The target is UPF0434 protein PYK22_02866, a bacterial protein.

Target sequence: MAISKELLEILVCPLCKTKVELKPDGSGLKCAQCKRVYPIRDDIPVMLIDEAQIEDDQPQVSSGTAS

Starting nanobody (each chain is numbered sequentially): QVKLEESGGGLVQAGRSLRLSCAASEHESENYVDGWFRQAPGKERESVAVINYDGDRTSYADSVKGRFTISRDNAKKTLYLQMNSLKPEDTAVYYCAAADLGRRSPWSWGQGTQVTVSS

Folding the sequences together gives this model.
Amino acid sequence: MAISKELLEILVCPLCKTKVELKPDGSGLKCAQCKRVYPIRDDIPVMLIDEAQIEDDQPQVSSGTAS
Amino acid sequence: QVKLEESGGGLVQAGRSLRLSCAASEHESENYVDGWFRQAPGKERESVAVINYDGDRTSYADSVKGRFTISRDNAKKTLYLQMNSLKPEDTAVYYCAAADLGRRSPWSWGQGTQVTVSS
């Protein structure tokens, strides 16, 4: 069973206390403030800072700078 | 492992009210969310209402908004669904469910309680 609309409406980032958004590919719930993505397991979001990965969703707008 | 037991179902006339209760044993985490779901004969199970652990955030399916109210009493480890202005289309088996958002636990489900609304 997918994450229900009702569940999504009550979820907030535990760090920023702002609403999280379901990623378009359904892989997790992302906080736009801290860029943390909270994983989803068996249609259940894991809303813990320790389980989240920081995911920079900024496109690479800088040209070719070496890493 | 949380165990869930629903009660309060029954036969009621349309326009009346009914209050469901769900006893949750071993509910030990503030990261739990709880909800009421229902399944009518021949239909898929649908979400009815969801509430966070603190009880200050709730959400409802459009079909029940303004008629149903979810609540919880953490001291009693009990989840409630107040169902007002019942309609025959609310007839279903109602399930309470809980999930621990801080663990890998899937939804835990009760066995369900029948609610039948006669016209």
């Amino acid at each position: 069973m997918a994450i229900s609309k009702e569940l999504l409406e009550i979820l907030v980032c535990p760090l920023c206390k702002t609403k999280v958004e379901l990623k378009p590919d359904g892989s997790g719930l992302k906080c736009a403030q801290c860029k943390r993505v909270y994983p989803i397991r068996d249609d259940i979001p894991v809303m813990l800072i320790d389980e989240a990965q920081i995911e920079d969703d900024q496109p690479q707008v800088s040209s070719g700078t070496a890493s | 492992q949380v165990k869930l037991e629903e009660s309060g179902g029954g036969l009621v006339q349309a326009g009346r009210s009914l209050r469901l209760s769900c006893a949750a044993s071993e509910h030990e985490s503030e990261n739990y969310v709880d909800g009421w779901f229902r399944q009518a004969p021949g239909k898929e199970r649908e979400s009815v209402a969801v509430i966070n652990y603190d009880g200050d955030r709730t959400s409802y399916a459009d079909s029940v908004k303004g008629r149903f109210t979810i609540s919880r009493d953490n001291a009693k480890k009990t989840l409630y669904l107040q169902m007002n202005s019942l309609k025959p289309e609310d007839t279903a088996v109602y399930y309470c469910a809980a999930a621990d958002l801080g663990r890998r636990s899937p939804w835990s489900w009760g066995q369900g309680t029948q609610v039948t609304v006669s016209s």

All structures and effects here are computational: a prediction, not an assay, decides each outcome.

## Mutant 1: CDR2 and CDR3

Carrying V50→G, S59→R, L101→Q and P106→T, the binder is predicted to bind worse than the running best, the starting design. Originally, V50 in CDR2 rests against target E6, L7 and I10, and S59 hydrogen-bonds to target E9. In CDR3, L101 meets target P45 and M47, while P106 grazes I44. The mutant cannot be placed reliably, though lost hydrophobic packing is a plausible cause.

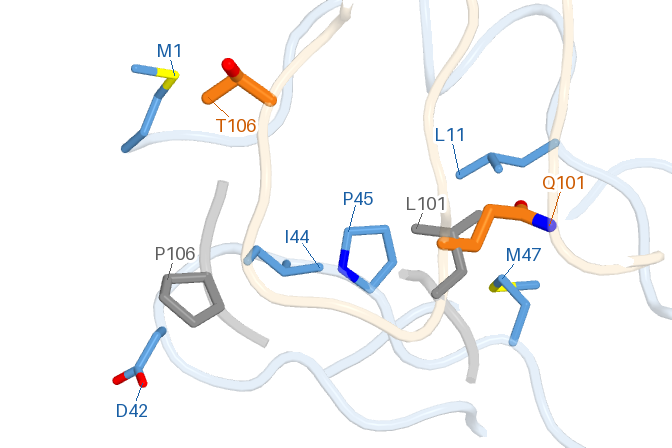
L101→Q and P106→T near target I44, P45 and M47, with old side chains gray, new ones orange and target residues blue. These views use one predicted model apiece and draw its polar contacts as dashes; the text counts only contacts that most of the models share.

## Mutant 2: positions 57, 101 and 105

Here R57→I, L101→A and S105→W lower predicted binding. R57 in CDR2 lies against target I10 and V12, and S105 in CDR3 brushes target I44. Alanine removes most of the leucine side chain and tryptophan adds bulk, but without a dependable structure neither can be blamed.

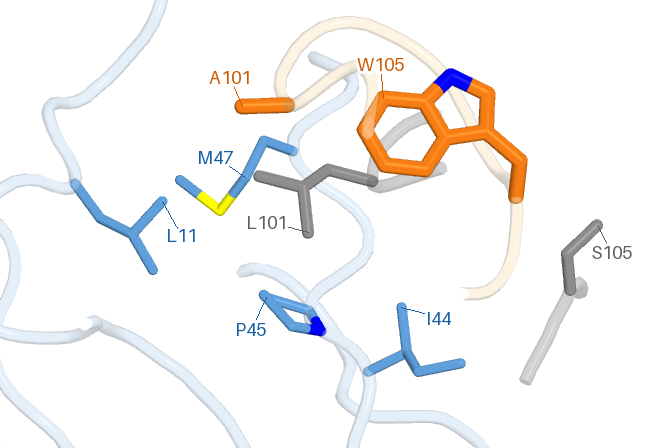
L101→A and S105→W near target I44, P45 and M47.

## Mutant 3: positions 50, 57, 101 and 104

Note that V50→S, R57→E, L101→Q and R104→K are expected to weaken the complex. Three hydrophobic contacts are entrusted to more polar or shorter side chains. In CDR3, R104 sits against target R41, and lysine retains that pairing of like charges. The new arrangement is uncertain.

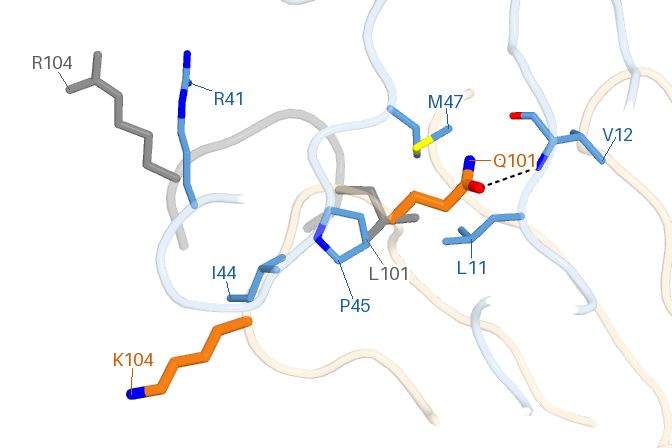
L101→Q and R104→K near target R41, P45 and M47.

## Mutant 4: positions 59, 104 and 105

Applied to this binder, S59→R, R104→K and S105→T are predicted to be detrimental to binding. Arginine might seem a good partner for target E6 and E9, but it is far longer than the serine nestled against them. No trustworthy pose emerges, so crowding is only a guess.

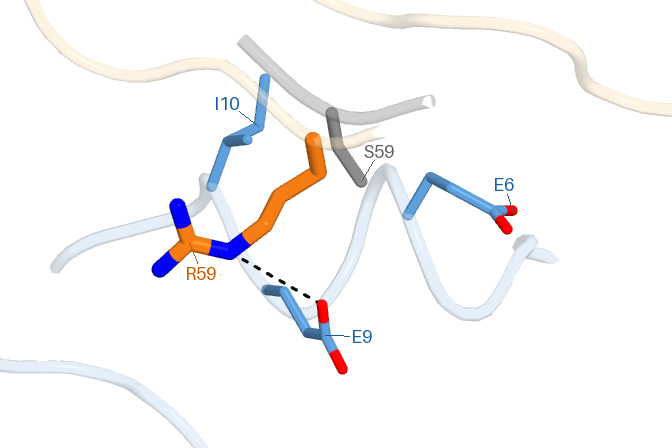
S59→R beside target E6, E9 and I10.

## Mutant 5: four aromatics

For V33→Y, R57→F, T58→Y and S105→Y, the predicted call is reduced binding. V33 in CDR1 contacts target L7 and I10, and T58 in CDR2 skims I10. Four rings may be more than the interface can accommodate, although the mutant's placement is too uncertain to tell.

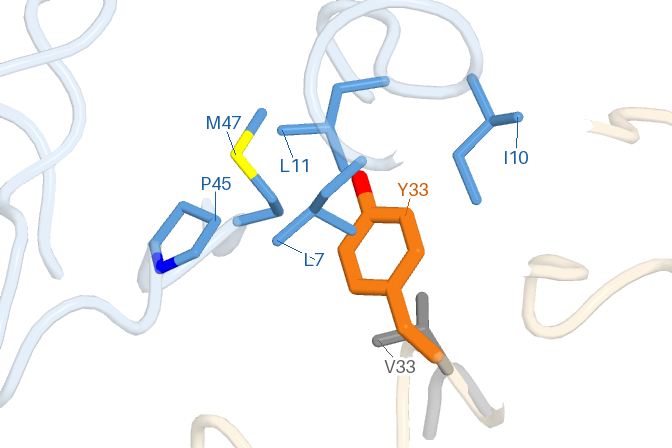
V33→Y, laid onto the earlier design's pose, near target L7, I10 and L11.

## Mutant 6: positions 57, 59 and 99

Carrying R57→K, S59→R and A99→V, the binder is expected to bind worse than the running best. A99 in CDR3 has no stable contact to lose, whereas R57 and S59 both lie along the target's early residues. Again no pose is reliable. Arginine at 59 recurs in weaker mutants, but always with other mutations.

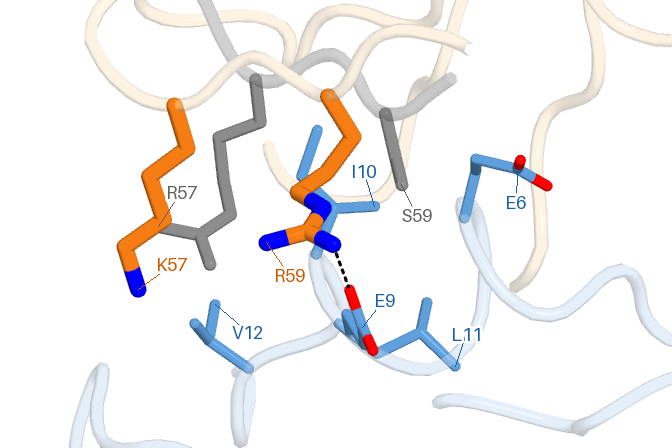
S59→R and R57→K near target E6, E9, I10 and V12.

## Mutant 7: position 104

Here R104→Y keeps predicted binding about steady. Tyrosine removes the like-charge pairing with target R41, stays against that residue and hydrogen-bonds to target D42. More attractive contacts do not guarantee a gain, and the starting design remains the running best.

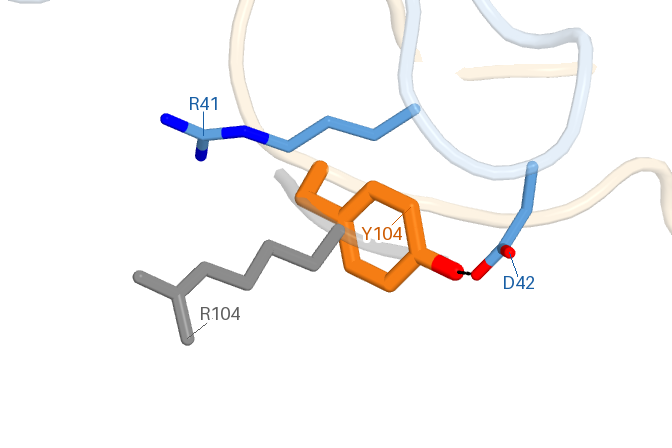
R104→Y beside target R41 and D42.

## Mutant 8: CDR1 and CDR2

Note that N31→G, V50→T, T58→P and S59→V are expected to weaken the complex greatly. N31 in CDR1 only brushes target L48. Valine at 59 cannot reproduce serine's hydrogen bond to target E9, and proline may distort CDR2. Both explanations are tentative, since the new geometry is unresolved.

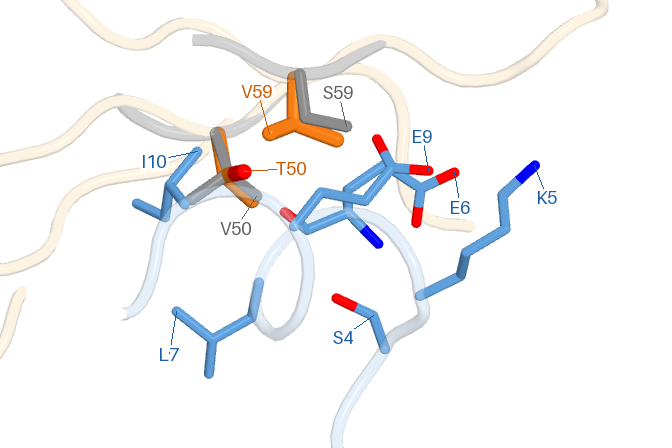
V50→T and S59→V, laid onto the earlier design's pose, near target E6, L7, E9 and I10.

## Mutant 9: four CDR3 positions

Applied together, A99→L, G102→H, R103→S and R104→Y are predicted to be highly beneficial for binding. L99 reaches target I44 and P45, where alanine made no lasting contact. H102 settles against target L48, which glycine only grazed, and S103, unlike the arginine, lightly touches target I44 to V46. Y104 contacts target P39, R41 and V46, hydrogen-bonding to R41 and E51. Meanwhile binder L101 trades target P45 for L11.

The likely lesson is that CDR3 now covers a largely hydrophobic loop while shedding two positive charges near target R41. Tyrosine alone made little difference, so the gain needs at least one of its companions. All four mutations are carried forward in the new running best.

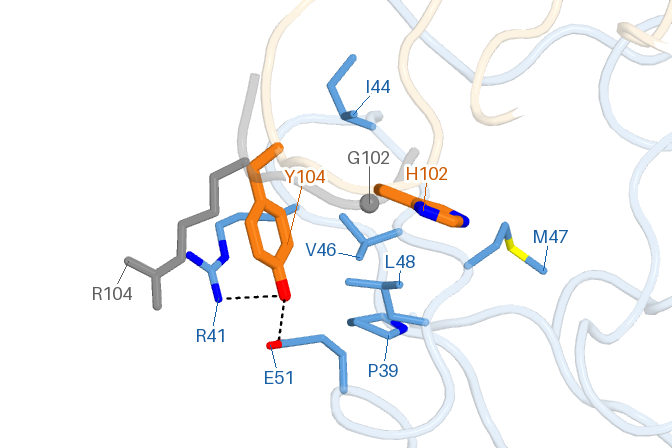
R104→Y and G102→H near target P39, R41, V46, L48 and E51.

## Mutant 10: position 104 again

For Y104→I, the predicted call is little change in binding. Isoleucine keeps only the contact with target R41, while binder H102 gains a hydrogen bond to the backbone of target M47. Tyrosine's hydrogen bonds thus seem dispensable, or at least compensated. Y104 stays.

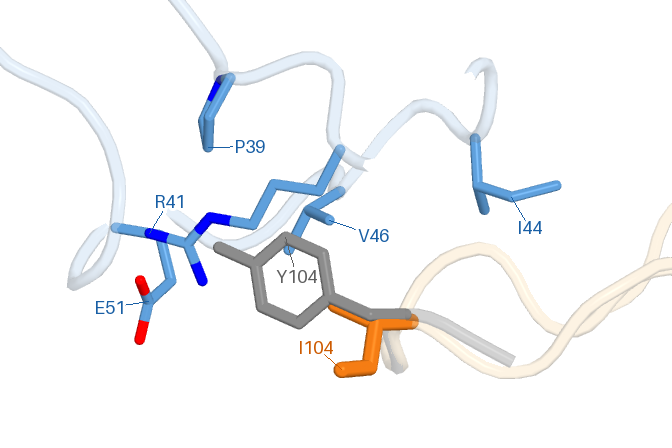
Y104→I near target R41, V46 and E51.

## Mutant 11: polar replacements

Carrying N52→Q, S59→T, S103→T and Y104→T, the binder is predicted to bind far worse than the running best. N52 in CDR2 only skims target I10, and S103 is similarly peripheral. Threonine adds a branch at 59 and removes the ring at 104. With no credible pose, these effects cannot be separated.

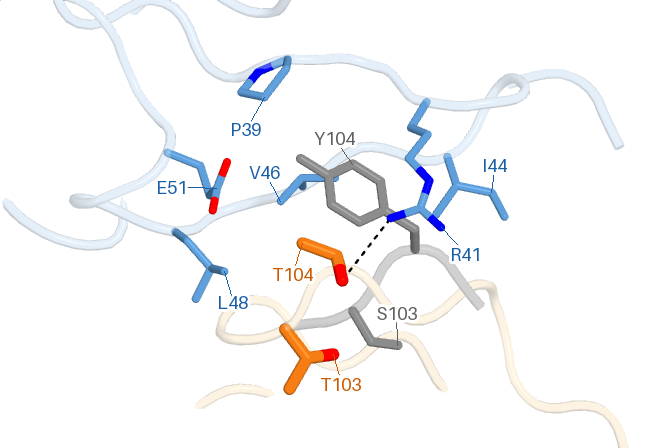
Y104→T and S103→T near target R41, I44, V46 and E51.

## Mutant 12: position 59

Here S59→F sharply lowers predicted binding, and this time the mutation stands alone. Serine fits against target E6 and E9 and hydrogen-bonds to E9. The phenylalanine mutant has no settled placement, but a large nonpolar ring presumably suits this close, acidic site poorly.

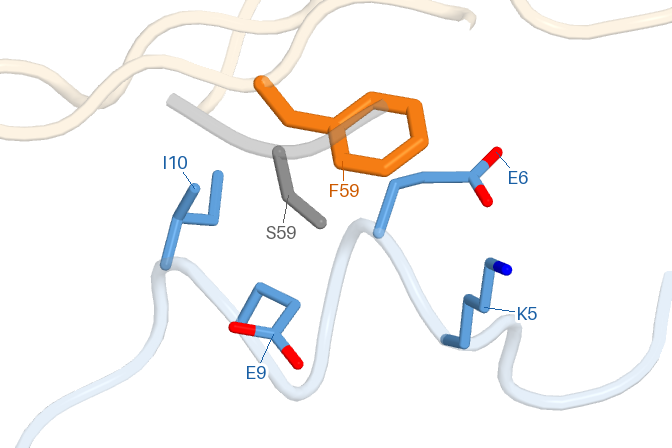
S59→F beside target E6, E9 and I10.

## Mutant 13: positions 50, 57 and 99

Note that V50→I, R57→K and L99→N are expected to weaken the complex considerably. I50 keeps valine's partners. K57 still lies against target I10 and V12 but lacks the hydrogen bonds that R57 makes in the running best to the backbone of E9 and I10. N99 loses target P45 and hardly reaches I44. Either loss could matter, and a new bond from binder S59 to the backbone of target E6 evidently does not compensate.

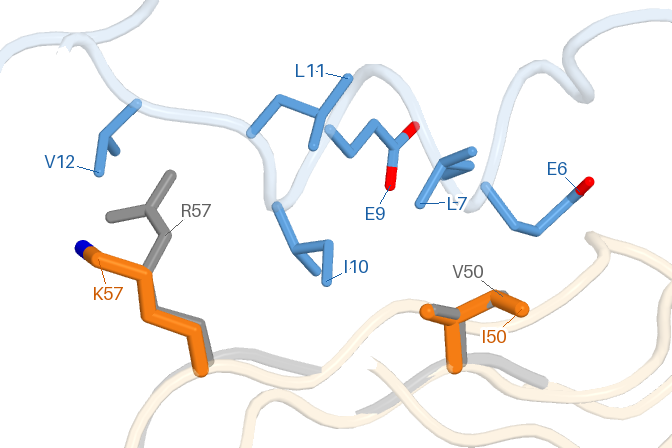
V50→I and R57→K near target E6, L7, E9, I10 and V12.

## Mutant 14: positions 52, 99 and 104

Applied to the running best, N52→M, L99→M and Y104→D are predicted to be detrimental to binding. M52 gains contact with target I10 and L11, but M99 retains only P45, and D104 gives up tyrosine's packing and hydrogen bonds without forming a salt bridge to target R41. Elsewhere, binder P106 gains target I44, while V50 loses L7 and R57 loses its bond to E9. The scattered losses apparently outweigh the gains.

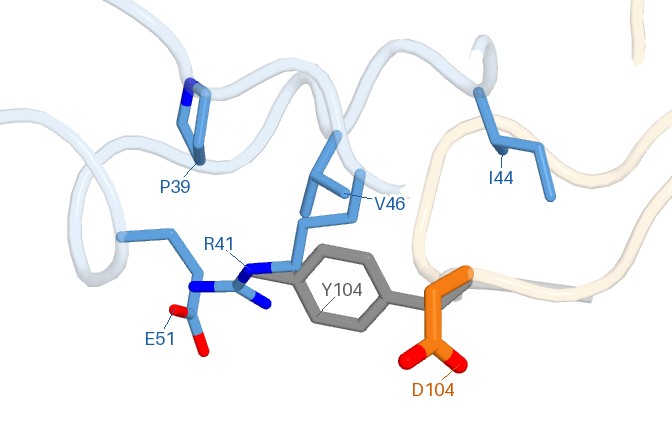
Y104→D near target R41, V46 and E51.

## Mutant 15: positions 34, 54 and 105

For D34→N, D54→G and S105→L, the predicted call is enhanced binding. Position 34 in CDR1 and position 54 in CDR2 make no stable target contact before or after, and L105 grazes target I44 just as serine did. The contacts do not explain the gain, though removing two negative charges might help against an acidic target. All three mutations join the running best.

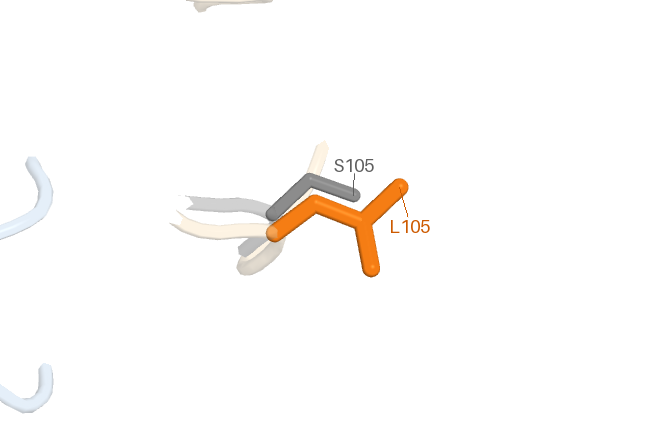
S105→L, with no target residue close enough to be drawn.

## Mutant 16: positions 50, 59, 102 and 104

Carrying V50→Y, S59→K, H102→I and Y104→F, the binder is expected to bind far worse than the running best. Y50 adds a hydrogen bond to target S4, and I102 keeps target L48. However, K59 lacks serine's bond to target E9, F104 lacks tyrosine's bond to E51, and framework S47 loses its bond to target E6. The larger side chains at 50 and 59 may disturb the fit around the target's helix.

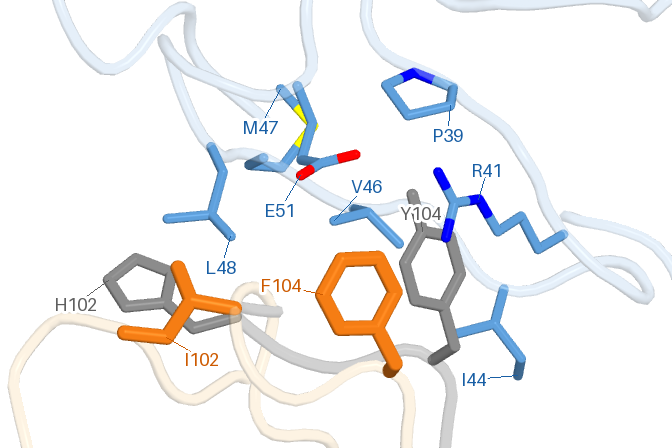
Y104→F and H102→I near target R41, V46, L48 and E51.

## Mutant 17: position 58

Here T58→I raises predicted binding and is carried forward. Both side chains make only glancing contact with target I10. Binder K65 is no longer close to the like-charged target K5, which might help, but direct contacts offer no clear explanation.

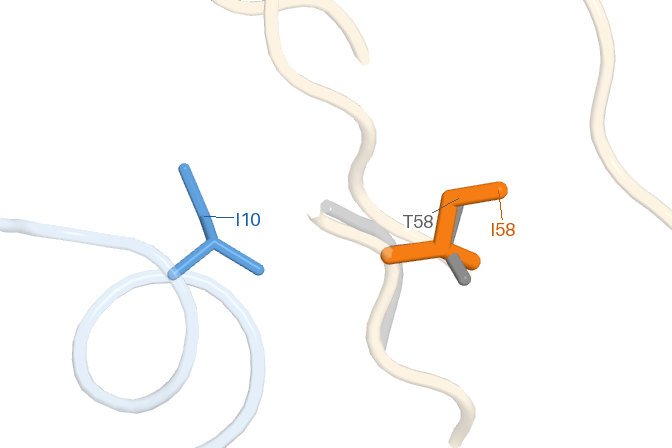
T58→I near target I10.

## Mutant 18: position 101

Note that L101→F is expected to weaken the complex markedly. Phenylalanine keeps leucine's contacts with target L11 and M47, along with the backbone-to-backbone hydrogen bond to M47. The contacts alone do not explain the loss; this site may select for leucine's shape as well as its hydrophobicity.

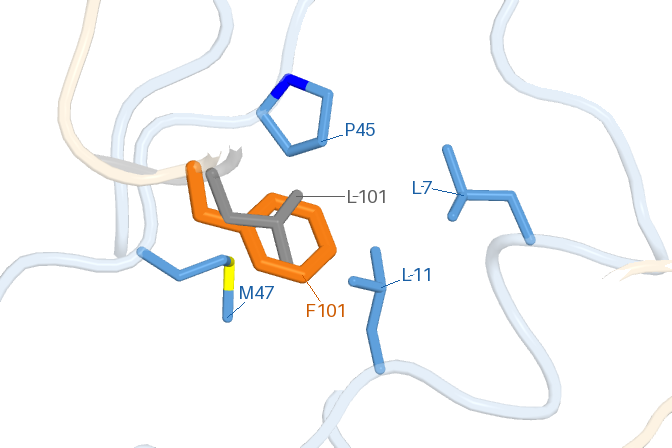
L101→F near target L11 and M47.

## Mutant 19: position 50

Applied to the running best, V50→T is predicted to be roughly neutral for binding. Threonine is nearly the same shape as valine and meets the same target residues, E6, L7 and I10. Binder V33 regains target L7, while K65 returns near target K5. Size may matter more than polarity here, and V50 stays.

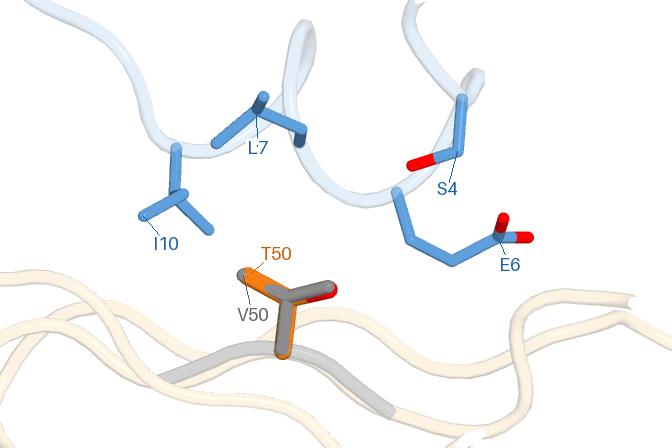
V50→T near target E6, L7 and I10.

## What the target wants

The overall best is mutant 17, predicted to bind far better than the start. It carries D34→N, D54→G, T58→I, A99→L, G102→H, R103→S, R104→Y and S105→L.

Final sequence: QVKLEESGGGLVQAGRSLRLSCAASEHESENYVNGWFRQAPGKERESVAVINYGGDRISYADSVKGRFTISRDNAKKTLYLQMNSLKPEDTAVYYCAALDLHSYLPWSWGQGTQVTVSS

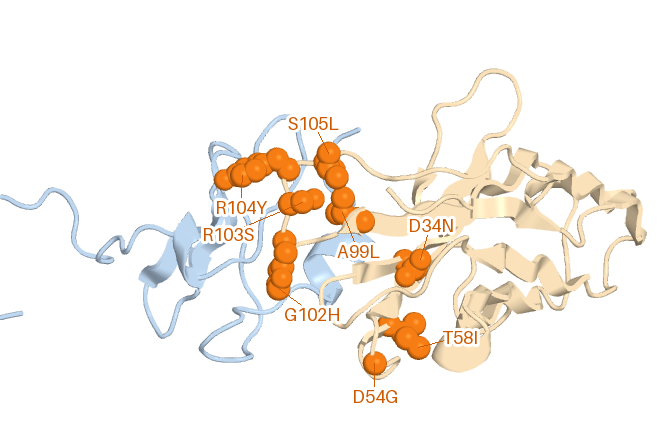
The whole final complex, target pale blue and binder pale orange, with side chains that differ from the start as orange spheres.

The predictions favor a binder that covers two patches. Around the target's N-terminal helix, they favor compact side chains: valine or threonine at binder position 50, and serine at 59 against target E6 and E9. Binder V33 and R57 meet target I10, with R57 also bonding to the target backbone. The framework helps too: S47 hydrogen-bonds to target E6, D62 forms a salt bridge with K5, and F37 and W109 contact M1.

On the target's loop from R41 to L48, the predictions favor hydrophobic coverage by CDR3: L99 against target I44 and P45, L101 between L11 and M47, and H102 against L48. Position 104 accepts tyrosine or isoleucine beside target R41. Away from the main contacts, isoleucine at 58 is favored, as is the combination of N34, G54 and L105.

The clearest things to avoid are phenylalanine at 59 or 101, each predicted to be very costly alone. Every other replacement at those positions, and every replacement of R57, also appears in a mutant predicted to bind worse, but only alongside other mutations, so those warnings are less certain.